The binder covered a largely hydrophobic surface of the target, a protein adenylyltransferase from Methanomicrobiales. Helices and a stretch of strand formed most of this site, with acidic side chains along its rim.

Target sequence: MMKIKDLPSEVRSNIIPHFQISSMWIFGSAIRDDYSEDSDIDLVVEFMPDARITLLTLASLQTDLERIFGRKVDLITRKAIDDFMNPIMRQEILSTMVRIYGS

The starting design was a 75-residue minibinder: QRSPSERIEAAARYLKREARRLLRYMDRLGDLSPEEKRRRALELVRRQLAKYGGEFSAEAKRRIIEEVERYLAQQ

This is the structural model for those sequences.
């Protein structure tokens, strides 16, 4: 069973440079012991400061990651967590998410 | 190249998934009414559309929001 923390080479070589991703984290059921092959993958992404990101960028990234991982991927930006999410939800995600790419 | 309606549909699909995830997350926090959960999910959608939806006209944004709102009412 492939762990989400071991990023596929296509993600490292193609997806991350193409979408100008600077960091990725997982959270939710993918971190908890109740993880299964059928569970959706919850990802947080952060982009390089000069990346120009649109809703279509986010939709394409989500679709590409679903193809690569073979499961539904729920994608949210770090910006949305920091700026738009209520404080209780923000704290739970930020305190439990695990970095899988980036510094 | 996507047509205008295909772009609206793709954006709406992404935002529906985001909003549904938010509803599931709020279920874990307890005590919020279904109406309050939907209101908060739509607030996130409006803010994401404002940040990332600059390619869409005001009318397209309204259509996207209405589509997400209709979807959430069915959840």
């Amino acid at each position: 069973m492939m762990k989400i923390k071991d990023l596929p080479s296509e993600v490292r070589s193609n997806i991350i440079p193409h979408f100008q991703i600077s960091s990725m984290w997982i959270f939710g059921s993918a971190i908890r012991d109740d993880y299964s092959e059928d569970s959706d993958i919850d990802l947080v992404v952060e982009f390089m400061p000069d990346a120009r990101i649109t809703l279509l960028t986010l939709a394409s990234l989500q679709t590409d990651l679903e193809r690569i991982f073979g499961r539904k991927v729920d994608l949210i930006t770090r910006k949305a967590i920091d700026d738009f999410m209520n404080p209780i939800m923000r704290q739970e995600i930020l305190s439990t998410m695990v970095r899988i790419y980036g510094s | 190249q996507r047509s205008p309606s295909e772009r609206i549909e793709a954006a709406a699909r992404y935002l529906k998934r985001e909003a549904r995830r938010l509803l599931r997350y709020m279920d874990r926090l307890g005590d919020l009414s279904p109406e309050e959960k939907r209101r908060r999910a739509l607030e996130l959608v409006r803010r994401q559309l404002a940040k990332y939806g600059g390619e869409f006209s005001a009318e397209a944004k309204r259509r996207i929001i209405e589509e997400v709102e209709r979807y959430l009412a069915q959840q």

Its first helix ran from target Leu55 and Leu56 across Leu75 and Ile76 to Met89, while its second reached Leu55 and Phe84. All structures and outcomes here were computed, and no affinity was measured. Each variant carried mutations in the binder and was compared with the template, the best design up to that point.

## Y14P

Binder Tyr14, in the first helix, lay against target Leu55, Leu58, Ala59, Gln62 and Leu75, and hydrogen-bonded to the Leu75 backbone. Predicted binding deteriorated after Y14P. No reliable pose emerged, probably because proline both removed the ring and disturbed the helix.

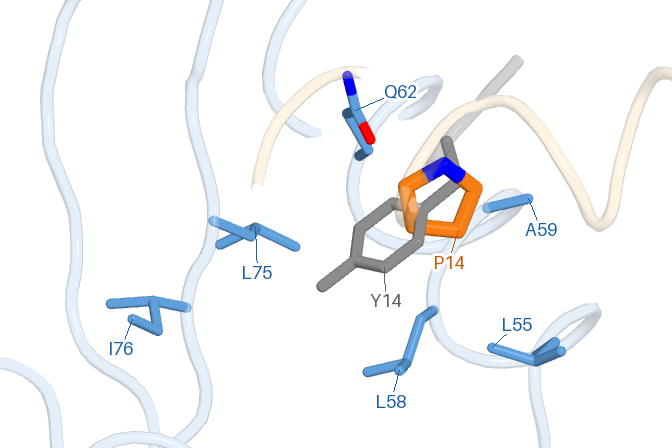
Y14P near target Leu55, Leu58 and Leu75, with the old side chain gray, the new one orange and target residues blue. Dashes in these pictures mark polar contacts in a single prediction; the text follows the consensus of the predictions, so the two can differ.

## Y14D/E55F

Binder Tyr14 was replaced again, along with Glu55, a loop residue touching target Leu56. With Y14D/E55F, predicted binding came out far weaker than for the template. The binder could not be placed with confidence. A carboxylate among leucines should be costly, though E55F may have contributed.

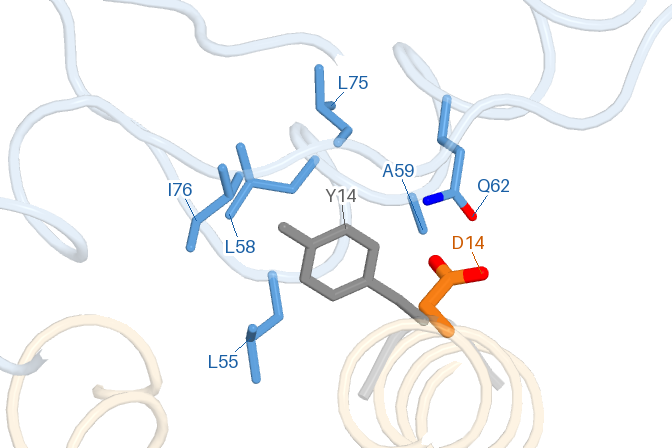
Y14D near target Leu55, Leu58 and Leu75, with the variant laid onto the earlier design's pose.

## R47K

Binder Arg47, in the second helix, rested on target Phe84. Carrying R47K, the design was predicted to be a much stronger binder, and it became the template. Lysine kept both the positive charge and the Phe84 contact, so the contacts did not explain the gain.

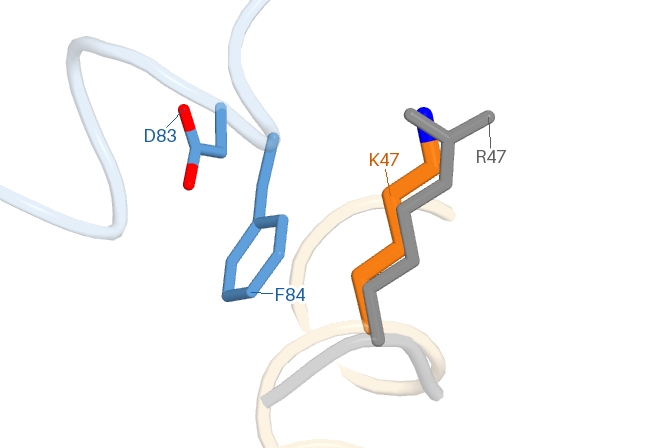
R47K beside target Asp83 and Phe84.

## A11I/L15W/Y25W

Binder Ala11 and Leu15 both touched target Leu55, while Tyr25 had started out against target Phe27, Met89, Glu92 and Ile93. For A11I/L15W/Y25W, the prediction was that binding was sharply down, and no dependable pose was found. Each mutation added bulk, so crowding was plausible, but none could be singled out.

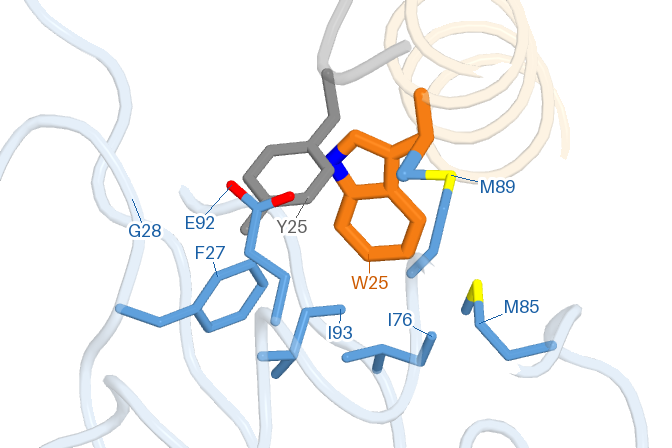
Y25W among target Phe27, Met89, Glu92 and Ile93.

## Y14F/L44W

This variant removed the hydroxyl of binder Tyr14, which bonded to the target Leu75 backbone, and enlarged binder Leu44, which touched target Phe84. After Y14F/L44W, the binder was predicted to hold on about as tightly as the template, which was retained.

Phe14 lost the hydrogen bond but kept its packing, and Trp44 spread over target Ile76, Ala80, Phe84 and Met85. Given the proline and aspartate results, the ring at 14 seemed to matter more than its hydroxyl, although Trp44 could have offset a loss.

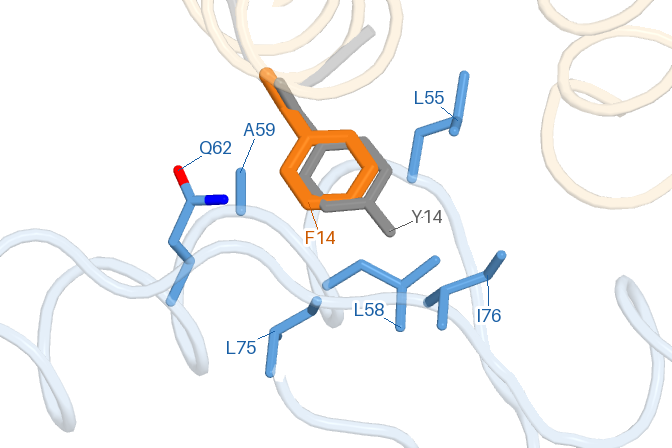
Y14F among target Leu55, Leu58, Gln62 and Leu75.

## R17D/Y52F

Binder Arg17 formed salt bridges with target Glu66 and Asp74 and bonded to the Val73 backbone. Binder Tyr52 covered target Ile53, Thr54, Leu55, Leu58 and Thr77, hydrogen-bonding to Thr77 and, backbone to backbone, to Leu55. Modelled binding deteriorated after R17D/Y52F.

Asp17 found target Lys72 and Gln62 but now faced Glu66 and Asp74 with a like charge, while Phe52 lost Thr77. Either change could have been responsible.

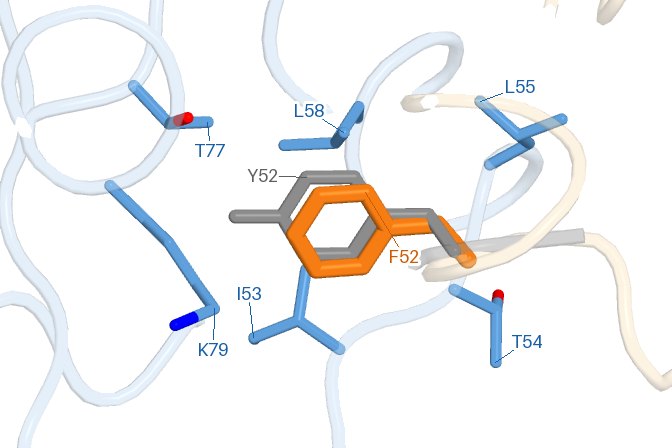
Y52F near target Ile53, Leu55 and Thr77.

## R21L

Binder Arg21 paired with target Asp42 and leaned on Asp74. With R21L, computed binding came out about equal to that of the template, which stayed. Leucine touched target Phe27, Asp42, Asp74 and Ile76, and binder Arg24 took over the salt bridge to Asp42, which may have made Arg21 dispensable.

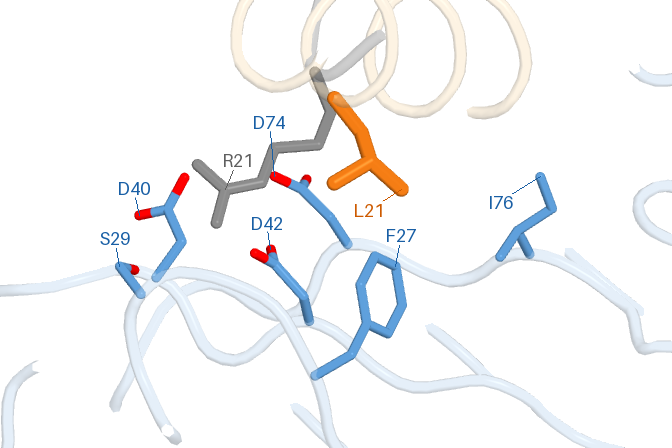
R21L among target Phe27, Asp42, Asp74 and Ile76.

## L44I/G53M

Binder Leu44 sat on target Phe84, and Gly53, in the loop after the second helix, only grazed target Leu55. Carrying L44I/G53M, the design was predicted to be a far weaker binder. Its pose was uncertain. The loop may have needed glycine's flexibility, or the β-branched isoleucine may have suited the helix poorly.

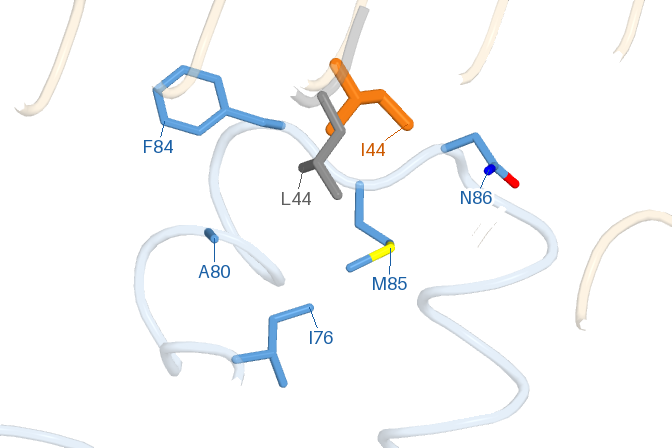
L44I near target Ile76, Ala80 and Phe84.

## L29D/L44F/K47R

In the template, binder Leu29 touched target Glu92, and Leu44 and Lys47 shared target Phe84. For L29D/L44F/K47R, predicted binding was down steeply.

Asp29 made no lasting contact, Phe44 reached target Ile76, Ala80 and Phe84, and Arg47 stayed on Phe84. Undoing the favorable R47K probably accounted for at least part of the drop.

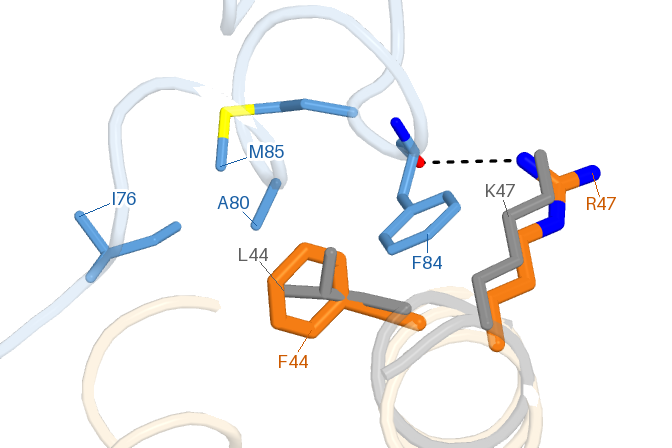
L44F and K47R near target Ile76, Ala80 and Phe84.

## R28Q/Y52K

Binder Arg28 lay against the like-charged target Arg32, and binder Tyr52 spanned the surface from target Ile53 to Thr77. After R28Q/Y52K, the binder was predicted to hold on much more loosely than the template.

Gln28 no longer engaged the target. Lys52 kept only target Leu55 and Leu58, and both hydrogen bonds at that position disappeared. Exchanging a ring for a flexible, charged chain seemed the likelier cause.

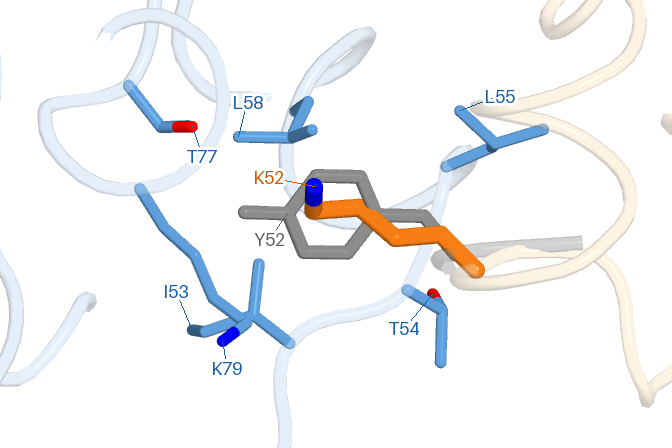
Y52K near target Leu55, Leu58 and Thr77.

## R21Y/R24K/R28K

Binder Arg21 paired with target Asp42, Arg24 paired with target Asp40, and Arg28 lay beside target Arg32. Predicted binding deteriorated after R21Y/R24K/R28K.

Tyr21 touched the same residues as leucine had and hydrogen-bonded to Asp42. Lys24 kept its salt bridge, and Lys28 remained near Arg32. Unlike in R21L, no replacement salt bridge to Asp42 appeared, which may have mattered.

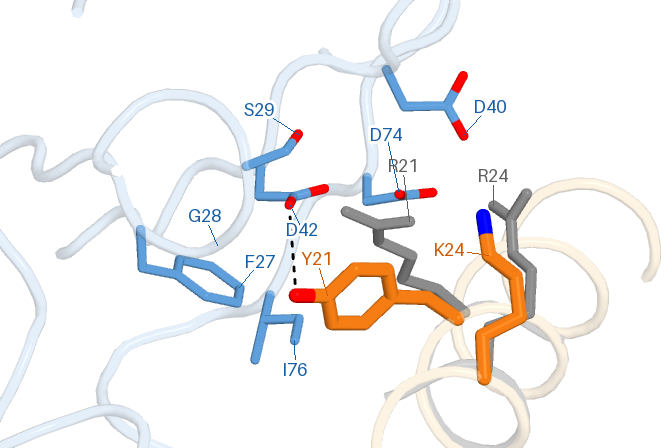
R21Y and R24K near target Phe27, Asp40, Asp42 and Asp74.

## R2T/L44Y/E55Y

Binder Arg2 brushed target Ser60, Leu44 touched target Phe84, and Glu55 touched target Leu56. With R2T/L44Y/E55Y, modelled binding came out far weaker than for the template.

Thr2 had no stable partner, and binder Met26 left target Met89. Yet Tyr44 covered target Ala80, Phe84 and Met85, and Tyr55 covered target Thr54 and Leu56, so the contacts gave no clear reason for so large a loss.

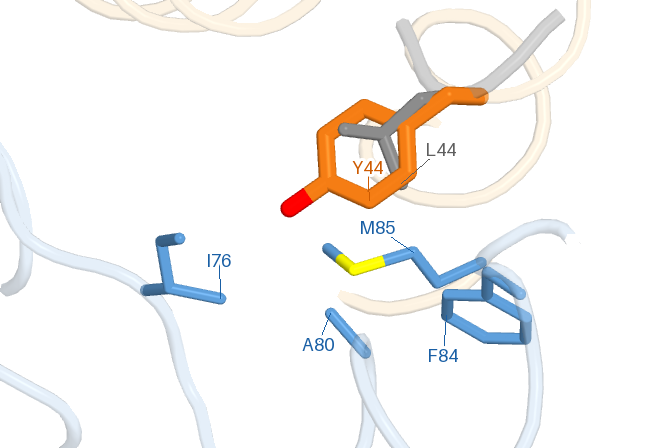
L44Y near target Ala80, Phe84 and Met85.

## E18D

Binder Glu18 lay against target Ile76. Carrying E18D, the design was predicted to bind no differently from the template, which was kept. The shorter aspartate only skimmed target Leu75 and Ile76, suggesting that the glutamate's packing had contributed little.

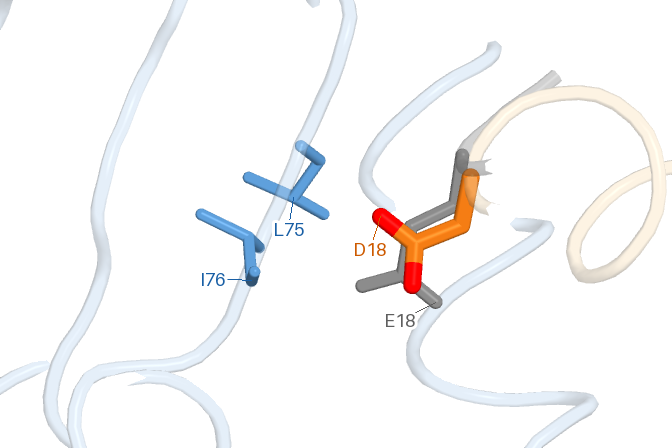
E18D beside target Leu75 and Ile76.

## E18Q/L49Y

Binder Glu18, on target Ile76, was changed together with Leu49, which touched target Leu55. For E18Q/L49Y, predicted binding was up, and both mutations entered the template.

Gln18 hydrogen-bonded to the target Leu75 backbone, and Tyr49 stayed on Leu55. An amide can donate a hydrogen bond where neither carboxylate could, which offered a plausible reason, but the larger side chain at 49 may also have helped.

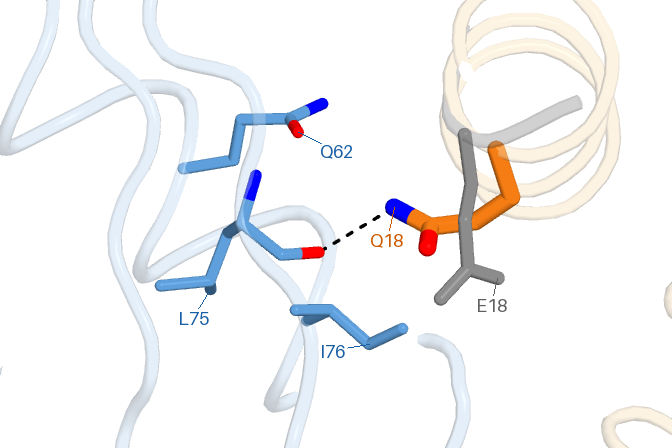
E18Q near target Gln62, Leu75 and Ile76.

## L29E/D31G/K51Y

Binder Leu29 and Asp31 had no persistent target contacts in this template, while Lys51 lay against target Phe84 and the like-charged Lys79. After L29E/D31G/K51Y, the binder was predicted to hold on more tightly, and all three mutations were carried forward.

Tyr51 kept both neighbors without the repulsion, which was the most plausible source of the gain, though it was not tested alone. Gly31 stayed clear of the target, and Glu29 sat near another acid, target Glu92.

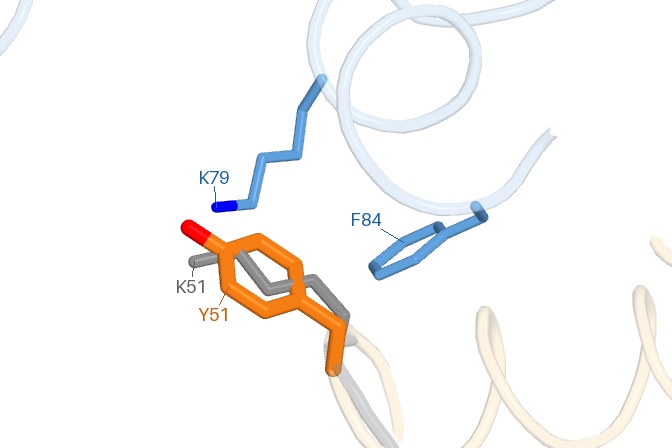
K51Y beside target Lys79 and Phe84.

## R7M/L22I/E69R

Binder Arg7 touched target Leu56 and Leu22 touched target Met89, whereas Glu69, in the third helix, had no regular partner on the target. Computed binding deteriorated after R7M/L22I/E69R. Met7 and Ile22 kept those contacts and Arg69 gained none, leaving the decline unexplained.

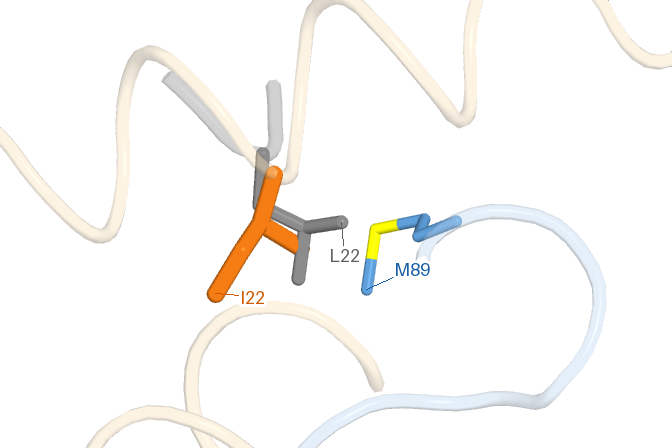
L22I beside target Met89.

## Y52M/F56Y

Binder Tyr52 still bridged target Leu55 and Thr77, and the binder's loop residue Phe56 lay on target Leu55 and Leu56. With Y52M/F56Y, predicted binding came out much weaker than for the template.

Tyr56 preserved its contacts. Met52 kept the backbone bond to Leu55 but lost target Ile53 and Thr77. Every replacement of Tyr52 had given up Thr77 and fared worse, pointing to both ring and hydroxyl, although each came with another mutation.

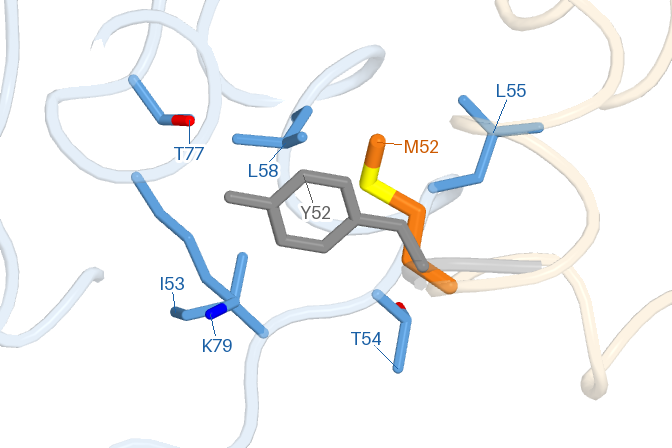
Y52M near target Ile53, Leu55 and Thr77.

## Q48R/A60D

Binder Gln48 rested on target Ala80 and Phe84, while Ala60, in the third helix, stood clear of the interface. Carrying Q48R/A60D, the design was predicted to be a weaker binder than the template.

Arg48 kept both contacts and Asp60 made none, but binder Leu44 and Lys47 came away from Phe84. The longer arginine may have displaced them.

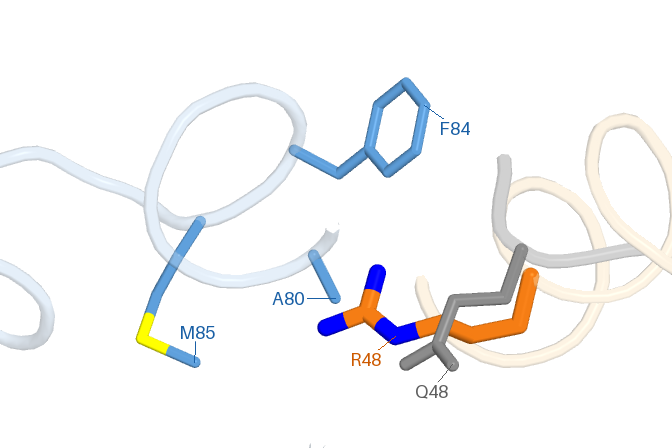
Q48R near target Ala80, Phe84 and Met85.

## The best design and what the predictions favored

The best design carried E18Q/L29E/D31G/R47K/L49Y/K51Y. Its modelled interface was confident, and it was predicted to bind far better than the starting design.

Final sequence: QRSPSERIEAAARYLKRQARRLLRYMDREGGLSPEEKRRRALELVRKQYAYYGGEFSAEAKRRIIEEVERYLAQQ

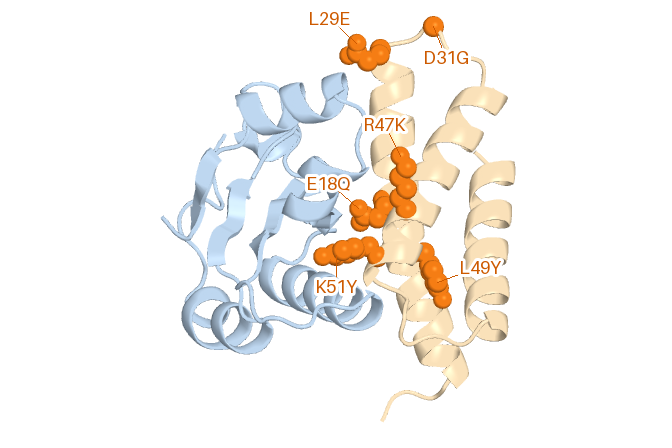
The final complex, with the target pale blue, the binder pale orange and side chains that differ from the start as orange spheres.

The predictions favored an aromatic ring at binder position 14 and tyrosine at 52, packed around target Leu55 and Leu58, with the Tyr52 hydroxyl reaching target Thr77. Binder Ala11, Leu15, Tyr49 and Phe56 completed that hydrophobic cluster. Over target Phe84, lysine at 47 was the only gain traced to a single mutation, and Leu44, Gln48 and an uncharged Tyr51 accompanied it in the best design.

Between these patches, the favored design placed an amide at binder position 18 against the target Leu75 backbone, and arginines at 17, 20 and 24 toward target Glu66, Asp74 and Asp40. Position 21 also accepted leucine.

The predictions argued against proline at 14 and reverting 47 to arginine. Less directly, since these mutations came in combinations, they disfavored an acid at 14 or 17, replacing Tyr52 or Gly53, and adding bulk at 11, 15 and 25 together.